# Substitutions in a minibinder against Gp136

Target, Gp136: MSKEIGKQAIVTDHGSRRIKDRLGLSKKIADKVSQKALENGVSHSETKGSFKKYIDALYLKHKKANNIKIYHRKIYLFRNEVLITVLNLPNKYSVVADKLQRIKNQEKEKTKESQ

Starting minibinder: SLRKAAKKENFDKFNAFYDESESMSADELRREAKKYIRDLKKLARKKYGVSAEELKEDFEFKKILLEIFLEDKQ

Computed backbone of the complex, before any changes:
């Protein structure tokens, strides 16, 4: 299971500054959306085709990242649970990313109901 | 620049709105968020002369963030 259930996203002072510079968010909001992205974001293993190749290229460019999550049309680059930076998702991947997010949300709701 | 100044004030106001939203119900947040986005667009235009179209991506992102906040209340 690729979910990071129970893990807390860590936004360092450096990570907070990058989020503020790029997204305009306070640390409080950055902590909240980073947690949501870690828990609910689409992972690399859930992607295919040209989208997967794009994320492969992101890993090559951002060698410290080992846990990339796509969430609400942003790309969250984590090292484990520590947020490194956030990038914009290219528009051409928006439709496939939304589809994958719906599938992941449905799987989470199914698991939640069976508990 | 006037765009940067408008962005900064909108950012400061959005962060304050988030703090206020923690005490709101989902219905209150839904209503207040719509009014809030409208008020931010008016502020950018009236105070800084910056149109909502110039800040379109920022407003779209703020709408996404508000939907995330609503999910937590439901």
């Amino acid at each position: 299971m690729s979910k990071e259930i129970g893990k807390q996203a860590i936004v360092t002072d450096h990570g907070s500054r990058r989020i503020k510079d790029r997204l305009g968010l306070s640390k409080k909001i950055a902590d909240k959306v980073s947690q949501k992205a870690l828990e609910n974001g689409v992972s690399h293993s859930e992607t295919k085709g040209s989208f997967k190749k794009y994320i492969d290229a992101l890993y090559l460019k951002h060698k410290k990242a080992n846990n990339i999550k796509i969430y609400h049309r942003k790309i969250y680059l984590f090292r484990n649970e520590v947020l490194i930076t956030v990038l914009n998702l290219p528009n051409k991947y928006s439709v496939v990313a939304d589809k994958l997010q719906r599938i992941k949300n449905q799987e989470k709701e199914k698991t939640k109901e069976s508990q | 620049s006037l765009r940067k100044a408008a962005k900064k004030e909108n950012f400061d106001k959005f962060n304050a709105f988030y703090d206020e939203s923690e005490s709101m119900s989902a219905d209150e947040l839904r209503r207040e968020a719509k009014k809030y986005i409208r008020d931010l667009k008016k502020l950018a235009r009236k105070k800084y002369g910056v149109s909502a179209e110039e800040l379109k991506e920022d407003f779209e992102f703020k709408k996404i963030l508000l939907e995330i906040f609503l999910e937590d209340k439901q």

Every structure and binding outcome described here came from computation, not from experimental measurement.

## 1. E22R and E71Q

E22R with E71Q: a worse binder, as predicted against the starting design. The binder's Glu22, on helix 1, had formed a salt bridge with the target's Lys28, while its Glu71, on helix 3, only grazed the target's Tyr71 and His72. The variant could not be placed reliably on the target. Arginine may have turned the attraction to Lys28 into repulsion, although the pairing left each substitution's share unknown. The start remained the working design.

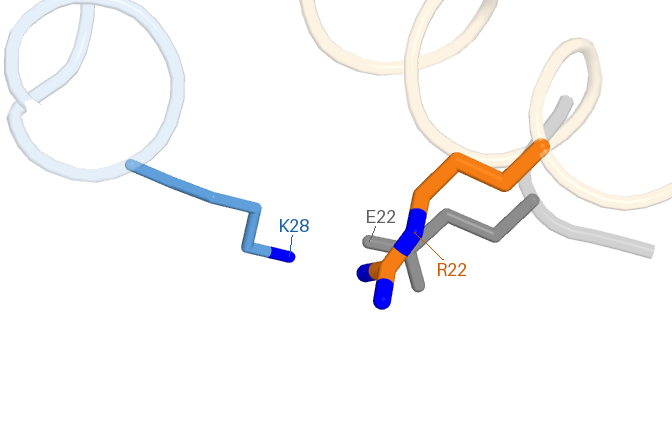
E22R beside the target's Lys28, with the old side chain in gray, the new one in orange and the target in blue. Here and below, any dashes link polar atoms that lie close in one sampled model; the text follows the consensus of the predictions, so the two can differ.

## 2. F61Y and I68D

The predicted affinity of the F61Y and I68D variant, set against the working design, came out ahead. Both positions lay on helix 3. Phe61 had rested against the target's Leu23, Leu25 and Lys74, and tyrosine kept Leu23 and Lys74 while releasing Leu25. Ile68 had touched the target's Lys36, Tyr71 and His72, whereas aspartate formed a salt bridge with Lys36 and hydrogen bonds to the other two.

A carboxylate plausibly suited these polar neighbors better than a hydrocarbon did, though neither substitution was tested alone. The binder's Phe14 and Leu65 also gained contact with the target's Leu25, and its Ile64 with Arg73. Both substitutions were carried forward.

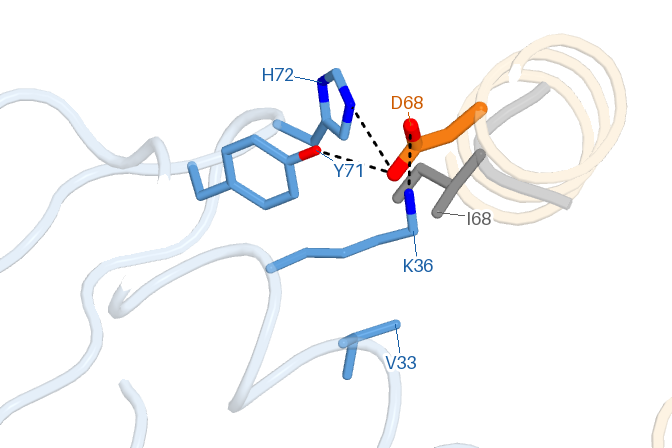
I68D among the target's Val33, Lys36, Tyr71 and His72.

## 3. F11L and D68E

When it came to F11L with D68E, predicted binding got far worse. The binder's Phe11, on helix 1, had lain against the target's Lys20 and the loop from Gly24 to Ser26. Leucine offered less surface to cover that patch. Glutamate kept the charge of the binder's Asp68 but extended it by one carbon, possibly overshooting the target's Tyr71 and His72. With no dependable model of the complex, either explanation remained possible, and the pair was dropped.

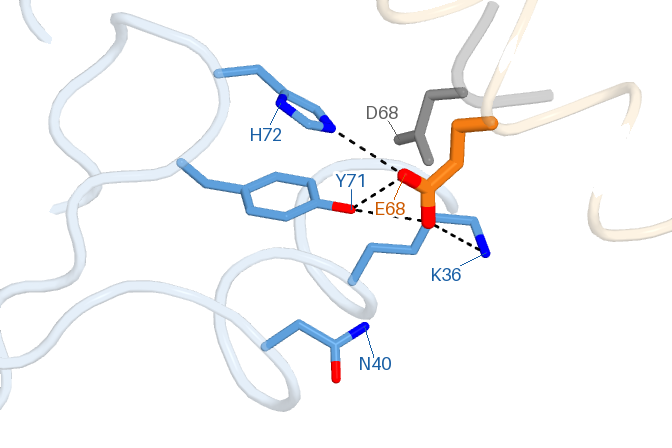
D68E near the target's Lys36, Asn40, Tyr71 and His72.

## 4. Y18F and E22D

Per the model, Y18F with E22D probably lowered affinity for the target. On helix 1, phenylalanine touched the same target residues as Tyr18 had, namely Lys28, Ile29 and Lys32, and aspartate preserved the salt bridge from position 22 to Lys28. The only contact lost was a distant one, between the binder's Ile64 and the target's Arg73. The contacts did little to explain the decline, and neither substitution was kept.

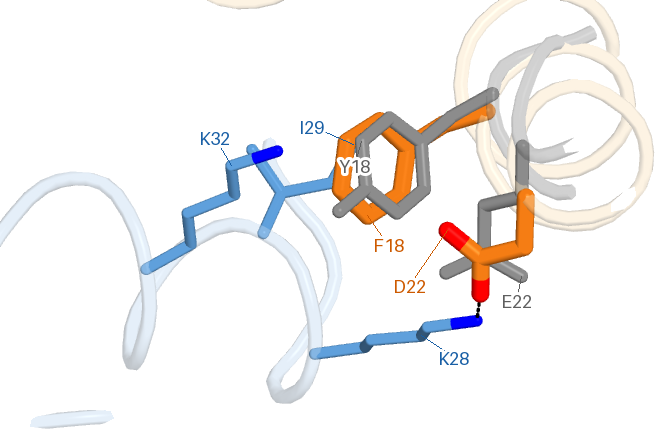
Y18F and E22D beside the target's Lys28, Ile29 and Lys32.

## 5. Y18E

Y18E: a far worse binder in the prediction. The ring of the binder's Tyr18 had lain against the target's Ile29 and its flanking Lys28 and Lys32, and with glutamate no trustworthy binding arrangement emerged. An acid might seem a natural partner for two lysines, but lysine has a long hydrocarbon stem that can support an aromatic ring. This site probably needed broad nonpolar contact more than another charge. Tyr18 stayed.

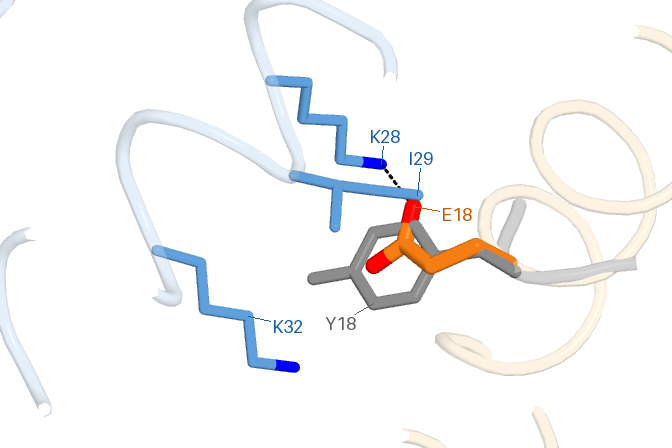
Y18E facing the target's Lys28, Ile29 and Lys32.

## 6. D68N

The modelled affinity of the D68N variant came out behind that of the working design, and its position on the target was uncertain. Asparagine nearly matched the size of the binder's Asp68, but it could not form the salt bridge with the target's Lys36. It also replaced an oxygen that accepts hydrogen bonds with a group that donates them, which may have disturbed the pairing with the target's Tyr71 and His72. A similar shape was apparently not enough, and aspartate was retained.

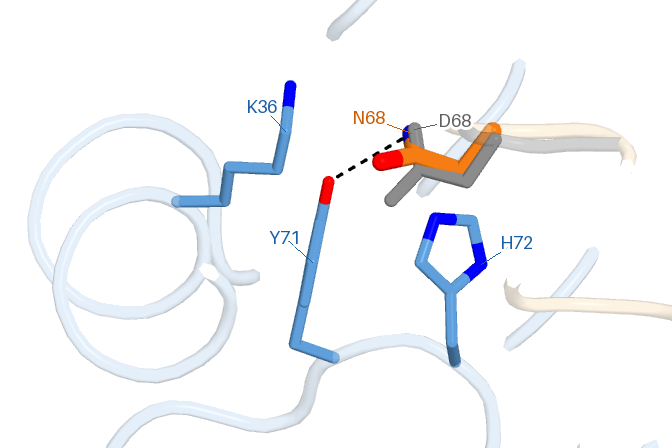
D68N beside the target's Lys36, Tyr71 and His72.

## 7. E22D

With E22D alone, computed binding to the target got worse. The binder's Asp22 still formed a salt bridge with the target's Lys28, so the contacts gave no clear cause. The shorter side chain may have made that bridge less comfortably, and aspartate generally supports a helix less well than glutamate. This substitution could have accounted for the decline in step 4, leaving the effect of Y18F unresolved. Glu22 was kept.

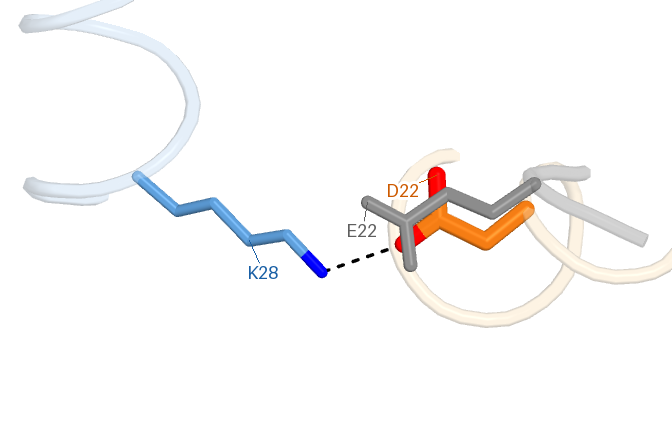
E22D opposite the target's Lys28.

## 8. F11Y and I64A

According to the model, F11Y with I64A probably boosted affinity for the target. Tyr11 kept phenylalanine's contacts with the target's Lys20, Gly24 and Leu25 but gave up Ser26. On helix 3, Ala64 still touched the target's His72 but no longer reached Arg73.

Nearby, the binder's Tyr61 gained contact with the target's His72 and a hydrogen bond to Tyr76, and the binder's Leu65 met the target's Val33. Asp68 lost its salt bridge with the target's Lys36 while keeping its hydrogen bonds. Trimming position 64 may have let helix 3 settle differently, but the gain belonged to the pair, and both entered the working design.

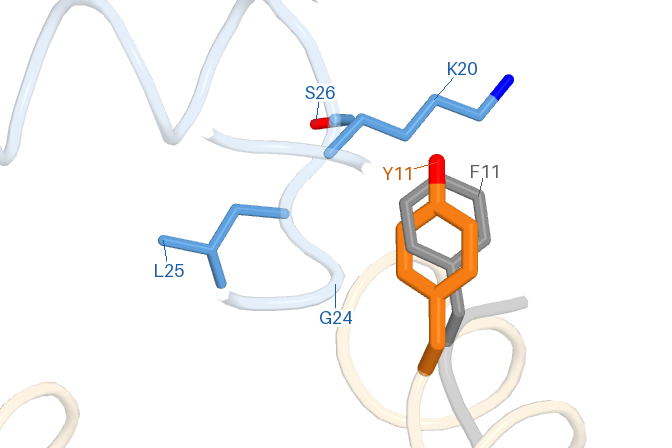
F11Y against the target's Lys20, Gly24, Leu25 and Ser26.

## 9. Y61M

Y61M: by prediction, a far worse binder, with no convincing placement on the target. The binder's Tyr61 had nestled among the target's Leu23, Leu25, His72 and Lys74 and hydrogen-bonded to Tyr76. Methionine was hydrophobic but had neither a ring nor a hydroxyl. Since phenylalanine had supported a modelled complex at the start, the missing ring was probably the more serious loss. Tyrosine remained.

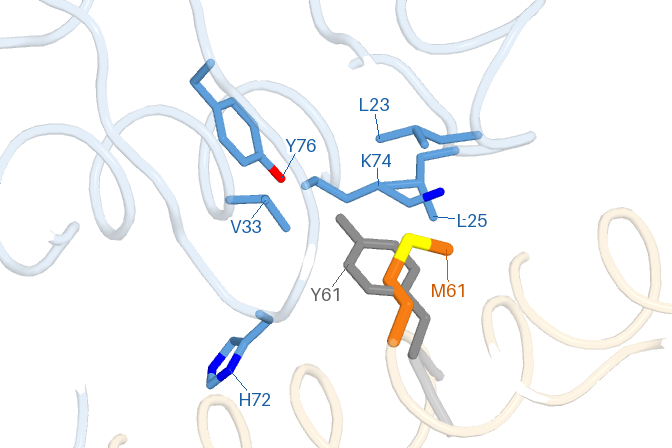
Y61M surrounded by the target's Leu23, Leu25, Val33, His72, Lys74 and Tyr76.

## 10. D19E and D68W

The expected affinity of the D19E and D68W variant fell far behind that of the working design. The binder's Asp19, on helix 1, had formed a salt bridge with the target's Lys28, which glutamate could in principle have preserved. Tryptophan at 68 was more drastic, putting a large ring system where a small acid had hydrogen-bonded to the target's Tyr71 and His72. Crowding there was a plausible cause, but no reliable complex was obtained and the effects could not be separated. Both were discarded.

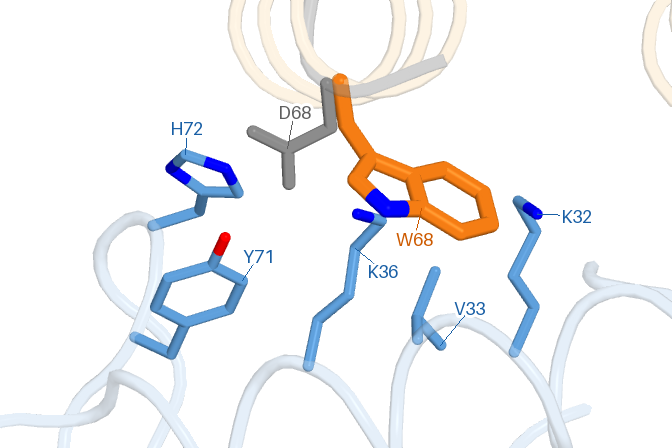
D68W laid onto the earlier design's pose, near the target's Lys32, Lys36, Tyr71 and His72.

## 11. E22H and D72N

As for E22H with D72N, predicted binding got far worse, and the model could not settle on a complex. The binder's Glu22 had paired with the target's Lys28, and its Asp72, on helix 3, with Lys32 and Lys36. Histidine and asparagine removed the negative charge from both sites at once. That likely weakened the attraction to this lysine-rich target helix, although the cost of each loss was unknown. Both acids stayed.

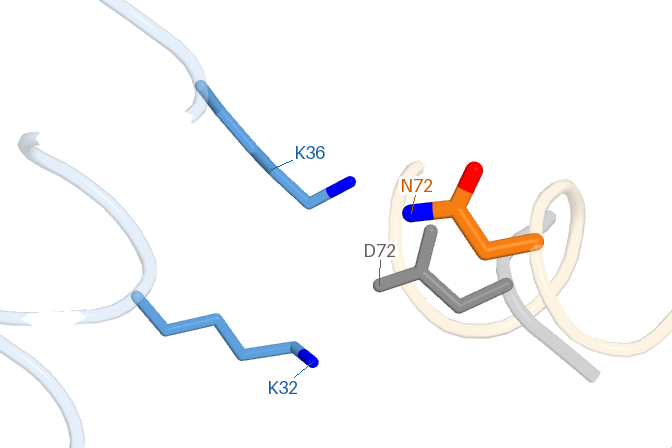
D72N laid onto the earlier design's pose, beside the target's Lys32 and Lys36.

## 12. Y11P and A64L

Per the model, Y11P with A64L probably lowered affinity sharply, leaving no credible bound arrangement. Proline removed the binder's ring from the target's Lys20, Gly24 and Leu25, and it lacks the backbone hydrogen needed for regular bonding within a helix. Leucine added bulk where Ala64 had touched the target's His72. Because isoleucine had been accommodated at 64 earlier, proline was the likelier culprit, though this step could not establish that. Neither was adopted.

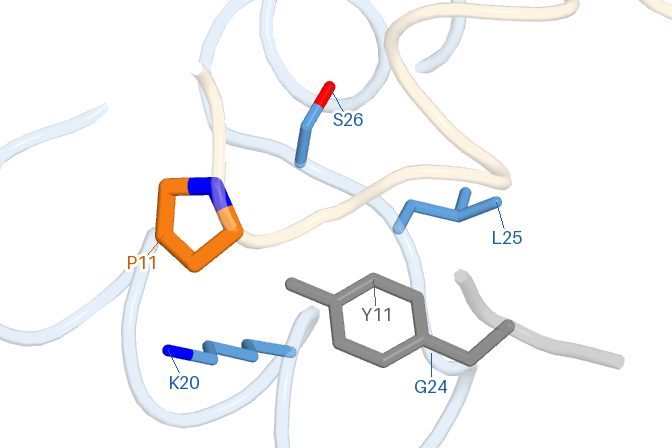
Y11P laid onto the earlier design's pose, next to the target's Lys20, Gly24, Leu25 and Ser26.

## 13. F14L

F14L: a worse predicted binder. On helix 1, Phe14 had spanned the target's Leu25 and Ile29, whereas leucine reached only Ile29. The binder's Tyr61 also lost its contact with the target's Leu23 and its hydrogen bond to Tyr76, and Asp68 no longer lay snugly against His72.

New contacts from the binder's Phe69 to the target's Ile29, and from its Glu71 to Lys36 through a salt bridge, did not compensate. The larger ring apparently filled this hydrophobic patch in a way that also helped seat helix 3. Phe14 was retained.

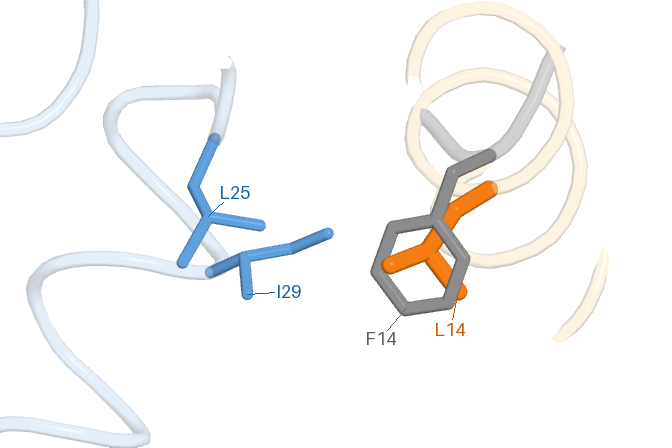
F14L over the target's Leu25 and Ile29.

## 14. D19K

The computed affinity of the D19K variant, set against the working design, came out ahead. The binder's Asp19 had formed a salt bridge with the target's Lys28, while Lys19 made no lasting contact with the target, so the contacts did not explain the gain. Lysine favors helices more than aspartate does and may have steadied helix 1, with Glu22 still available to partner Lys28. D19K was carried forward.

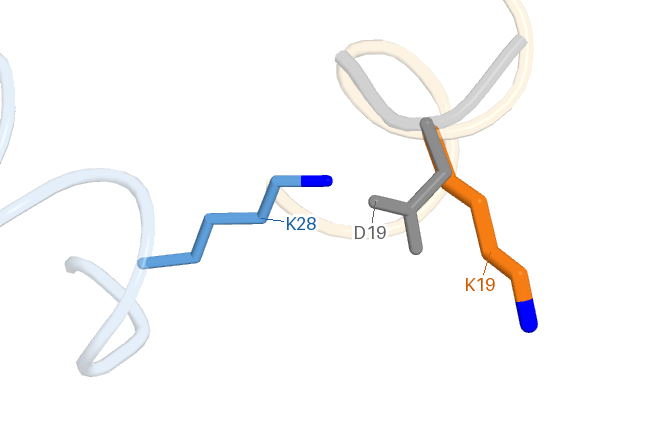
D19K near the target's Lys28.

## 15. K13Y

When it came to K13Y, modelled binding got far worse, with no reliable placement on the target. The binder's Lys13, on helix 1, had made no persistent target contact, so no lost interaction accounted for the result. The lysine may have supported the binder's own fold, or an aromatic ring may have encouraged a competing arrangement. The working design kept Lys13.

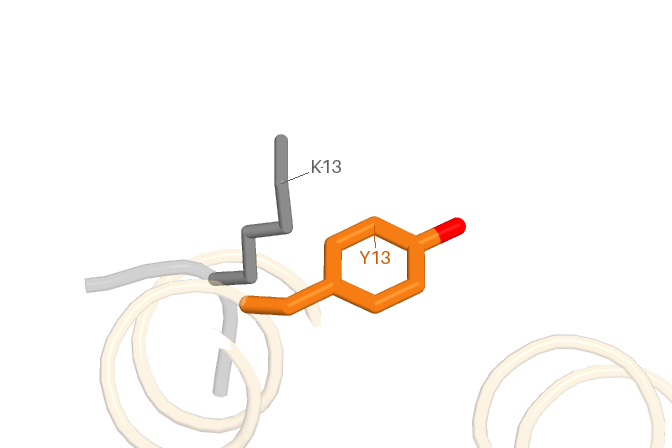
K13Y, with no target residue close enough to be drawn.

## 16. Y61D and A64H

In the model, Y61D with A64H probably lowered affinity by a wide margin, and no dependable complex emerged. Aspartate replaced the binder's ring among the target's Leu23, His72 and Lys74 with a short, charged group, unlikely to reach Tyr76. Histidine introduced a ring where Ala64 had sat against the target's His72. The result agreed with the need for an aromatic residue suggested by Y61M, though A64H may have contributed. Both were set aside.

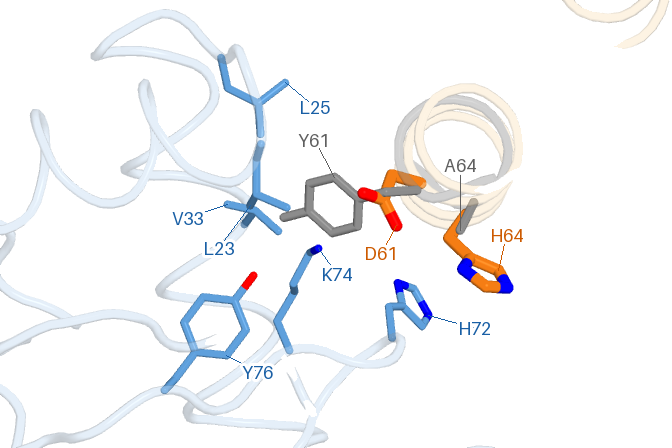
Y61D and A64H among the target's Leu23, Leu25, Val33, His72, Lys74 and Tyr76.

## 17. K62M

K62M: a better binder, by prediction. The binder's Lys62, on helix 3, had hydrogen-bonded to the backbone of the target's Leu23, whereas methionine made no sustained target contact. The gains appeared elsewhere: the binder's Tyr11 and Tyr61 both picked up contact with the target's Leu25, and its Asp12 formed a salt bridge with Lys20. Removing a positive charge near this basic surface may have let the neighboring residues settle more favorably. K62M joined the working design.

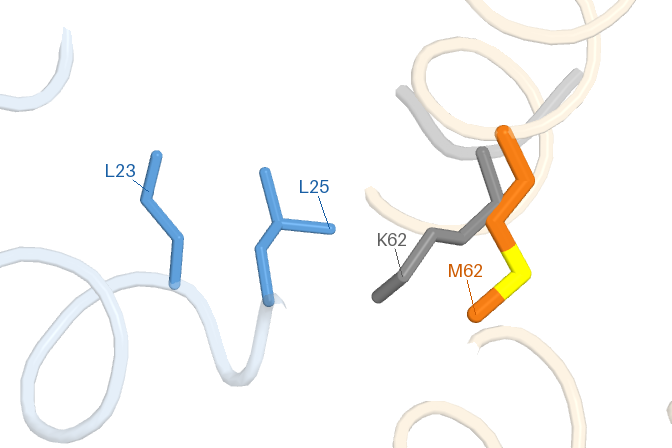
K62M near the target's Leu23 and Leu25.

## The resulting design

The best design overall carried F11Y, D19K, F61Y, K62M, I64A and I68D. Its predicted binding was far better than that of the start, and its interface was modelled with confidence.

Final sequence: SLRKAAKKENYDKFNAFYKESESMSADELRREAKKYIRDLKKLARKKYGVSAEELKEDFEYMKALLEDFLEDKQ

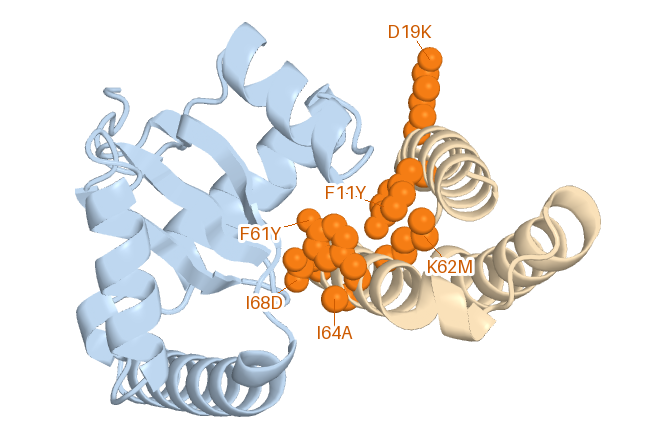
The whole final complex, with the target in pale blue, the binder in pale orange and the side chains that differ from the start as orange spheres.

## What Gp136 wants from a binder

The predictions favored aromatic cover over the target's Leu23, Leu25 and Ile29, supplied by the binder's Tyr11, Phe14, Tyr18 and Tyr61, with Leu65 alongside. Single substitutions supported the rings at 14, 18 and 61, while the evidence at 11 came only from pairs. Tyr61 also hydrogen-bonded to the target's Tyr76, and the small Ala64 sat against His72.

Around that core, the predictions favored well-placed acids: Asp68 for hydrogen bonds to the target's Tyr71 and His72, Glu22 for Lys28, and, on less direct evidence, Asp72 for Lys32 and Lys36. The final model also linked the binder's Asp12 to the target's Lys20, Asn15 to the backbone of Gly24 and Ser26, Glu57 to Asn91 and Glu60 to Arg73, and rested Phe69 against Lys32, but none of these positions was varied.

The predictions argued against replacing the core rings with aliphatic or acidic side chains, shortening Glu22, neutralizing Asp68 or putting tyrosine at 13. Variants with proline at 11 or a larger residue in place of Ala64 or Asp68 also fared poorly, though always alongside another substitution. Not every polar contact was worth keeping: lysine at 19 and methionine at 62 each gave one up and still improved predicted binding.